# Mutations in an antibody Fv against catalase

Catalase target sequence: MTSRANTGGYEPRFTIERTDGKPIAADRRYMVLSFDGSDPEAVKALEFYADLKTAANPDLAADIRANIADPANAPAQHRYA

Starting heavy and light chains, each numbered sequentially: VH: QVQLQQSGAELVKPGASVKLSCKASGYNILAGWMYWVKQRPGQGLEWIGEILPKTGYTNFNEKFKSKATLTVDKSSSTAYMQLSSLTSEDSAVYYCTRGVTFNYWGQGTLVTVSA VL: DIQMTQSPASLSVSVGETVTITCRASENIYGLLAWYQQKQGKSPQLLVYAADRLADGVPSRFSGSGSGTQYSLKINSLQSEDFGSYYCQHFLGNSVTFGGGTKLEIK

Backbone model:
């Protein structure tokens, strides 16, 4: 299925595994958003998700914000700033 | 805790430029987008544009594309907006705000353009 | 750009009354709408985000609702500190637009 990948729509670009080795349901789908700012609109989505999670899971909200802020999570041309 | 401290009032002449500052404290300025908003006296709020401090990426309201330039100095945790070719229409209070929900605002900077 | 039409432009009411302010978007904004309060001489403050979520510290007499193109802010049992200007705002995509504002005055 290569023709749909060339139009910029959704495509599963990653192999996803749990870090604890437990299985994931075979038909589960994910979207991967980068913290690094190479897709500036992904950062807006991540900020908003952190805002939505702040009351129920403040540690997750803080971790999302810290990952956005981490200079090591940046495109190569911006990592030295 | 979270604070955006803006620079003081400006009195400037038509045709000049002005550079406004917005210093972030109580959070890491790299943690998300920063935004600038205009409010003329007795008028509503008008979005100018936005900057992602990590990369310097900017996006503008089309009305302000040739008027405003946005930058960030990461080392001083300070965002800047430069307004060019000033006219009386640019006399306003200018706010910086952060977060996609605009949940923290600076106190505003009054710019007065007068002959 | 998405147009935001806010009504009424002004409203004169008494303490204790219930107020509804409306905002209409020119196209679906999928609940990506916020409400702000601005008191005279002060910066705006967030009241509601994601159409119906109260910001921290906002009294429960404020509530937001709506979907699609139509959204409302309701203030129950209005208090003297609630007078001022109110703005809706969307943040869908790469644009931000405020409504024209509603000035809430004491009758």

All structures and binding effects were computed rather than measured, and may be mistaken.

## Round 1: heavy K54N

Heavy K54N, in CDR-H2, left predicted affinity essentially unchanged. The lysine had hydrogen-bonded to the backbone of target Phe35, Ile68 and Asn73. The shorter asparagine bonded to the backbone of target Ile68 and Asp70, apparently an even exchange. The starting design remained the parent.

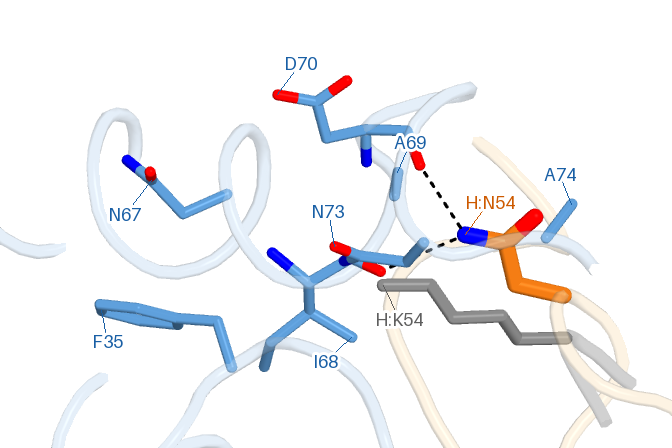
Heavy K54N near target Phe35, Ile68, Asp70 and Asn73, with the old side chain gray, the new one orange and target residues blue. In every panel, a dashed line is a polar contact in that particular model; a bond that most other predictions lack is treated as absent in the text.

## Round 2: light L32A

Light L32A, in CDR-L1, was computed to be neutral and was not kept. Truncating the leucine removed its contact with target Phe48, while light Tyr49 gained contacts with target Phe48 and Leu52. One hydrophobic neighbor may have substituted for another.

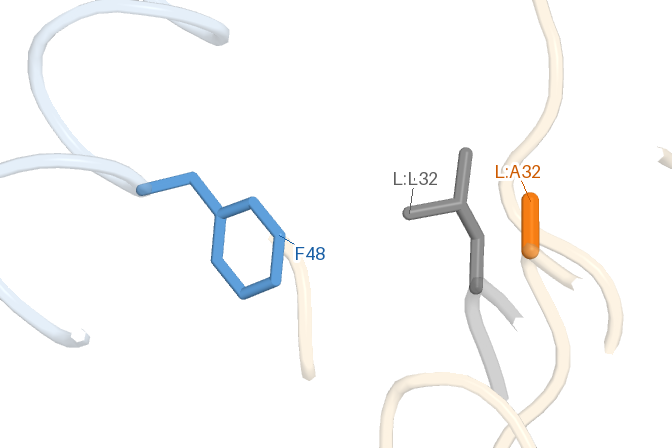
Light L32A beside target Phe48.

## Round 3: heavy G32R

With heavy G32R, in CDR-H1, predicted affinity increased. Glycine had only grazed target Glu47 and Ile68. Arginine lay against target Glu47 and Arg65 and formed a salt bridge with target Asp51. Charge pairing and added contact surface probably outweighed repulsion from Arg65. This design became the parent.

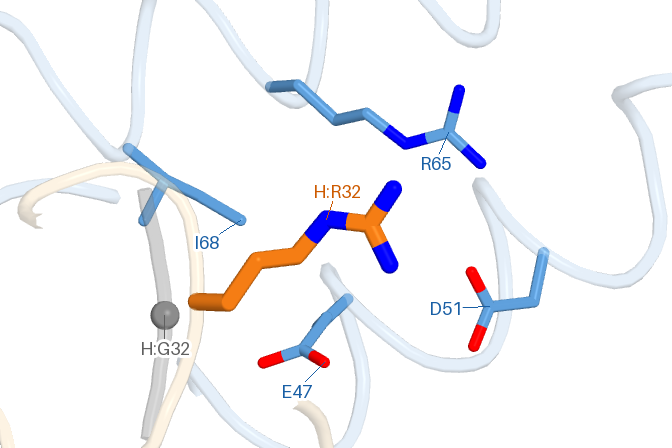
Heavy G32R with target Glu47, Asp51, Arg65 and Ile68.

## Round 4: heavy T55Q and light Y49W

Combining heavy T55Q in CDR-H2 with light Y49W in the framework made little difference to predicted affinity. Glutamine gave up threonine's contacts with target His78 but gained a hydrogen bond to the backbone of target Asp36. Tryptophan rested against target Phe48, Asp51 and Leu52, which tyrosine had only brushed. The new contacts brought no net benefit, and the parent was retained.

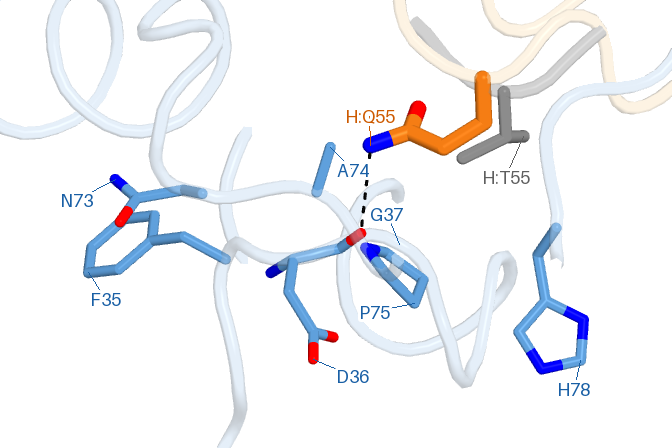
Heavy T55Q near target Asp36, Gly37 and His78.

## Round 5: heavy K54N and T55Q

Together, heavy K54N and T55Q were predicted to stabilize the complex. Previously, heavy Lys54 had bonded to the backbone of target Phe35, Asn67, Ile68 and Asn73, while heavy Thr55 touched target Gly37 and His78. Now asparagine bonded to the backbone of target Ile68, Ala69 and Asp70, and glutamine to that of target Phe35 and Ile68.

Amides both donate and accept hydrogen bonds, which suits exposed backbone. Neither mutation had improved its earlier design, so the two may have cooperated, although those designs also differed elsewhere. Both were carried into the new parent.

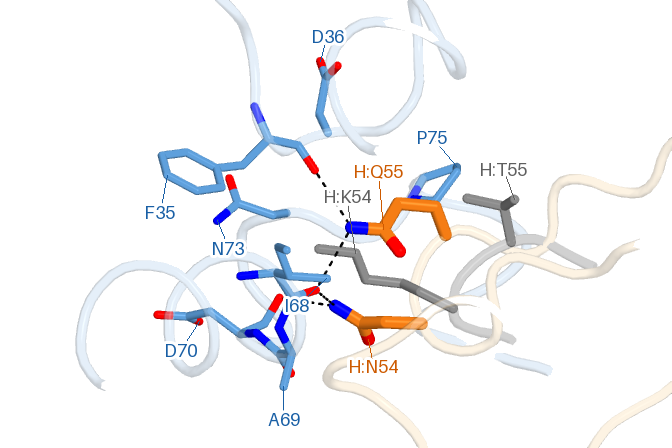
Heavy K54N and T55Q with target Phe35, Ile68, Ala69 and Asp70.

## Round 6: heavy R32K and G99Y

Predicted affinity decreased sharply with heavy R32K and the CDR-H3 mutation G99Y. Lysine kept the salt bridge to target Asp51 and added one to target Glu47. Tyrosine pressed against target Lys44 and Glu47, where glycine had made almost no contact, while heavy Val100 and Thr101 lost interactions. The ring may have crowded CDR-H3, but neither mutation was tested alone. Both were discarded.

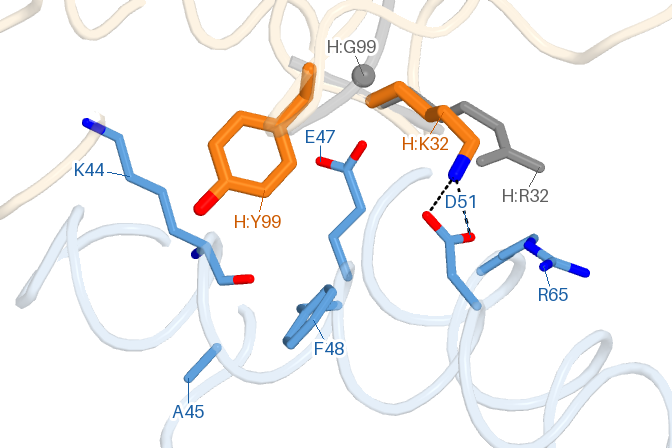
Heavy R32K and G99Y near target Lys44, Glu47, Asp51 and Arg65.

## Round 7: heavy R32G and W33F

The calculation disfavored heavy R32G with W33F, both in CDR-H1. Returning to glycine removed the salt bridge to target Asp51, whereas phenylalanine preserved tryptophan's contacts with target Pro40, Lys44 and Glu47. Given round 3, losing arginine was the likelier cause, though the smaller ring may have contributed. The parent stood.

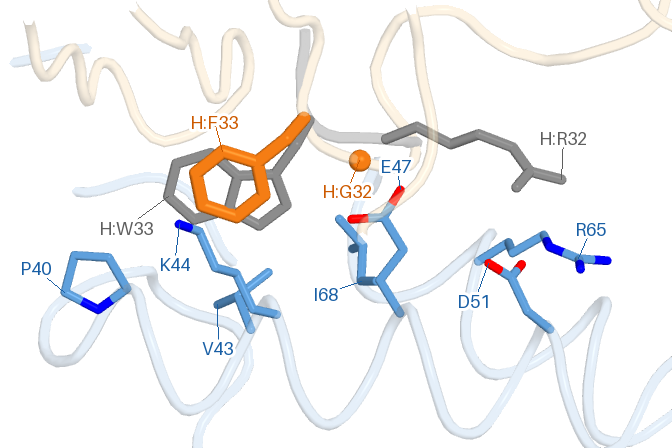
Heavy R32G and W33F with target Pro40, Lys44, Glu47 and Asp51.

## Round 8: heavy Y35A

Heavy Y35A, in CDR-H1, was computed to be unfavorable and was dropped. Tyrosine had scarcely reached target Lys44, and alanine made no lasting contact, so direct interactions explained little. Heavy Val100 and light Tyr49 both lost contact with target Phe48, suggesting that the ring had supported the surrounding binding surface.

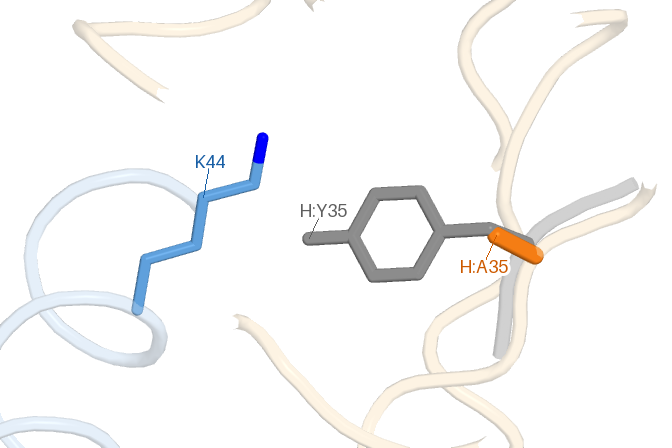
Heavy Y35A near target Lys44.

## Round 9: heavy W33K and Y57D

Heavy W33K, paired with Y57D in CDR-H2, was predicted to destabilize the complex severely. Both aromatic residues had rested against target Pro40, and the tryptophan also against target Lys44. The mutant could not be placed reliably on the target, so its contacts were unknown. Two charges were plausibly poor replacements for rings around a nonpolar proline. Neither mutation was kept.

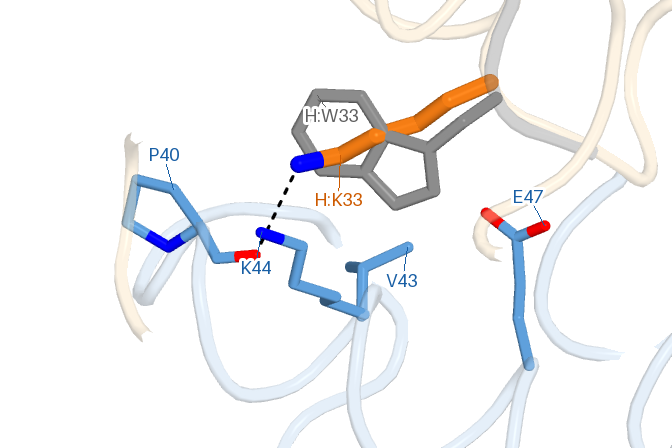
Heavy W33K with target Pro40, Val43, Lys44 and Glu47.

## Round 10: light N94T

The calculation was indifferent to light N94T, in CDR-L3. Asparagine had made glancing contact with target Glu41 and Lys44, and threonine settled against Glu41. This apparently peripheral contact added little, and the parent was unchanged.

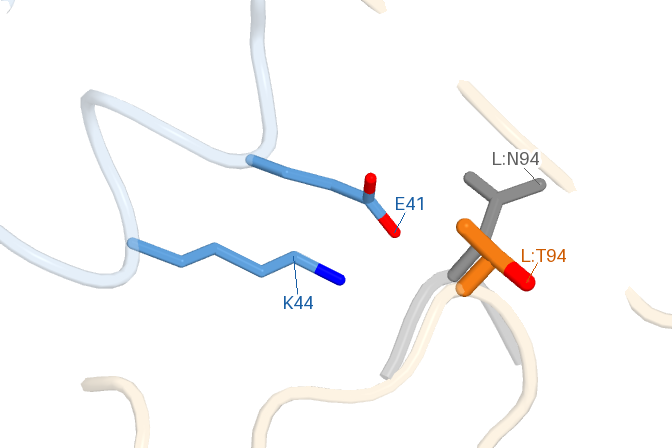
Light N94T beside target Glu41 and Lys44.

## Round 11: heavy N54I

Heavy N54I decreased predicted affinity. The nonpolar side chain could not reproduce asparagine's hydrogen bonds to the backbone of target Ile68, Ala69 and Asp70. Heavy Gln55 also lost its bonds to target Phe35 and Ile68, supporting the idea that the two amides worked as a unit. Asparagine was retained.

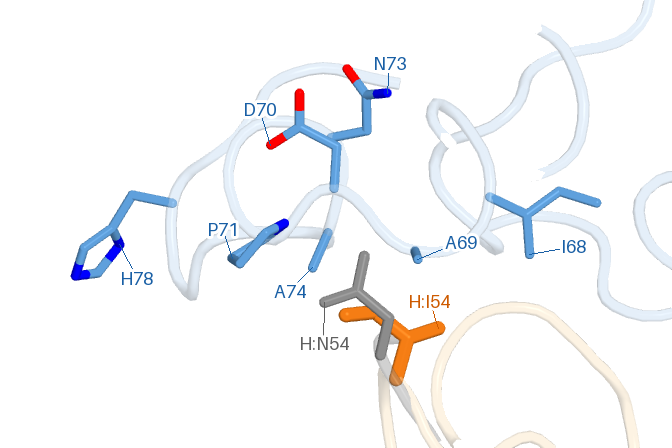
Heavy N54I near target Ile68, Ala69 and Asp70.

## Round 12: light F91I and L92V

Predicted affinity held steady with light F91I and L92V, in CDR-L3. Isoleucine largely lost phenylalanine's contact with target Phe48, while valine kept leucine's contacts with target Lys44 and Phe48. Light Leu32 and Ala50 now met Phe48, perhaps compensating. The pair was not carried forward.

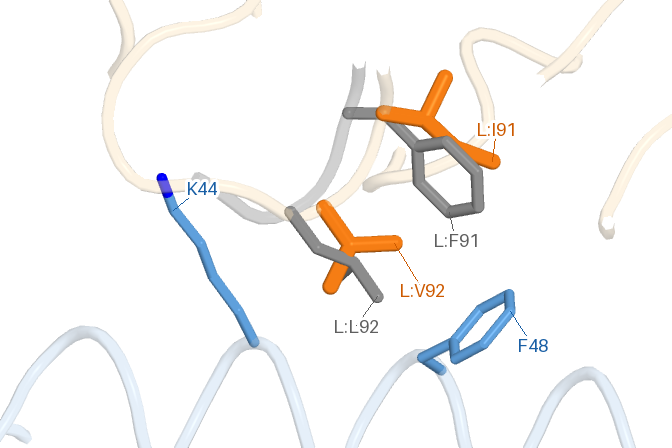
Light F91I and L92V with target Lys44 and Phe48.

## Round 13: heavy V100F and light L92V

Heavy V100F, in CDR-H3, combined with light L92V was disfavored by the calculation. Heavy Val100 had fitted against target Lys44, Glu47 and Phe48, but phenylalanine kept only the Phe48 contact and a backbone hydrogen bond to Glu47. Light Val92 lost steady contact with the target. Since L92V had been tolerated in round 12, the bulky phenylalanine was the more probable cause. The parent stayed.

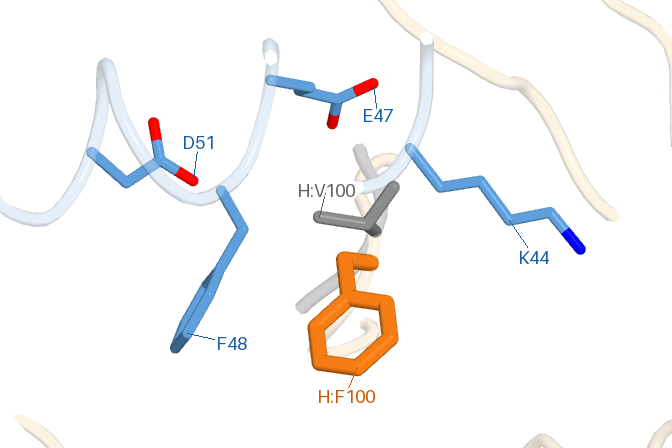
Heavy V100F near target Lys44, Glu47 and Phe48.

## Round 14: heavy T101Y

Heavy T101Y, also in CDR-H3, was predicted to destabilize the complex and was set aside. Tyrosine touched target Phe48 as threonine had, but heavy Val100 lost both its Phe48 contact and its backbone hydrogen bond to target Glu47. The larger side chain probably displaced its neighbor.

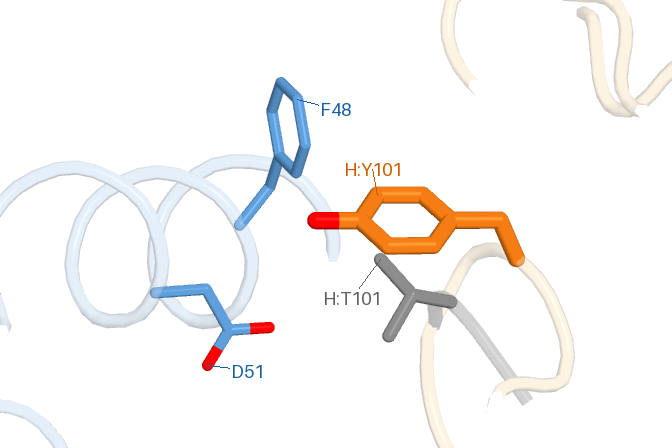
Heavy T101Y beside target Phe48 and Asp51.

## Round 15: heavy W33L and Q55T

Heavy W33L with Q55T was computed to be unfavorable. Leucine kept tryptophan's contact with target Lys44 but no longer reached target Pro40. Threonine lacked glutamine's hydrogen bonds to the backbone of target Phe35 and Ile68. Either loss could have accounted for the result, and neither mutation was kept.

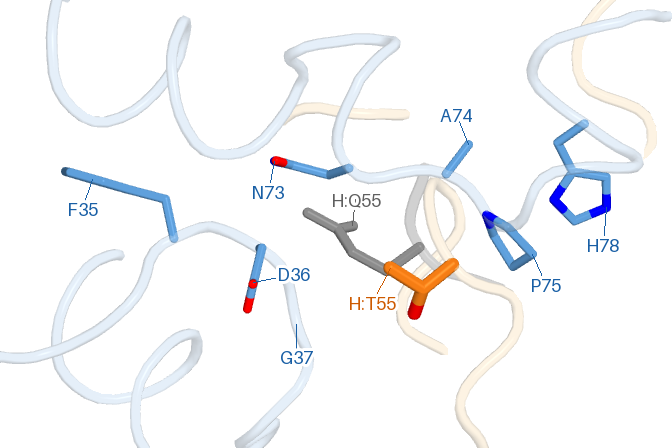
Heavy Q55T near target Phe35, Asp36, Gly37 and His78.

## The design with heavy G32R, K54N and T55Q

The best design was the parent established in round 5: VH: QVQLQQSGAELVKPGASVKLSCKASGYNILARWMYWVKQRPGQGLEWIGEILPNQGYTNFNEKFKSKATLTVDKSSSTAYMQLSSLTSEDSAVYYCTRGVTFNYWGQGTLVTVSA VL: DIQMTQSPASLSVSVGETVTITCRASENIYGLLAWYQQKQGKSPQLLVYAADRLADGVPSRFSGSGSGTQYSLKINSLQSEDFGSYYCQHFLGNSVTFGGGTKLEIK

Its predicted affinity was far higher than that of the starting design, although confidence in the modelled interface was only moderate.

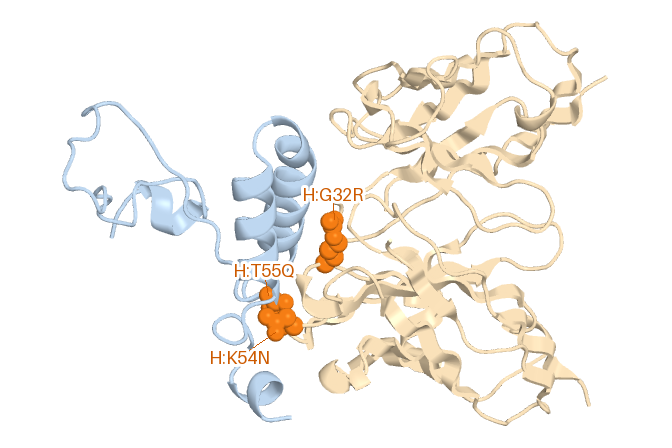
The whole final complex, with the target pale blue, the binder pale orange and the side chains changed by heavy G32R, K54N and T55Q as orange spheres.

## What the predictions favored against catalase

The predictions favored a long, positively charged side chain at heavy position 32, where arginine reached target Asp51. They also favored paired amides, heavy Asn54 and Gln55, for the target backbone at Phe35 and from Ile68 to Asp70. Aromatic heavy Trp33 and Tyr57 covered target Pro40, and compact heavy Val100 and Thr101 fitted the target helix around Phe48. Heavy Glu50 formed a salt bridge with target Lys44, though its importance was never tested. The light chain tolerated several substitutions without any predicted gain.

The calculations argued against a nonpolar replacement for heavy Asn54, charges in place of the aromatic pair, and truncation of heavy Tyr35, despite its minimal direct contact. Every design with an aromatic residue at heavy position 99, 100 or 101 was disfavored, and some lost the hydrogen bond from the heavy Val100 backbone to target Glu47. This stretch of CDR-H3 appeared best kept small.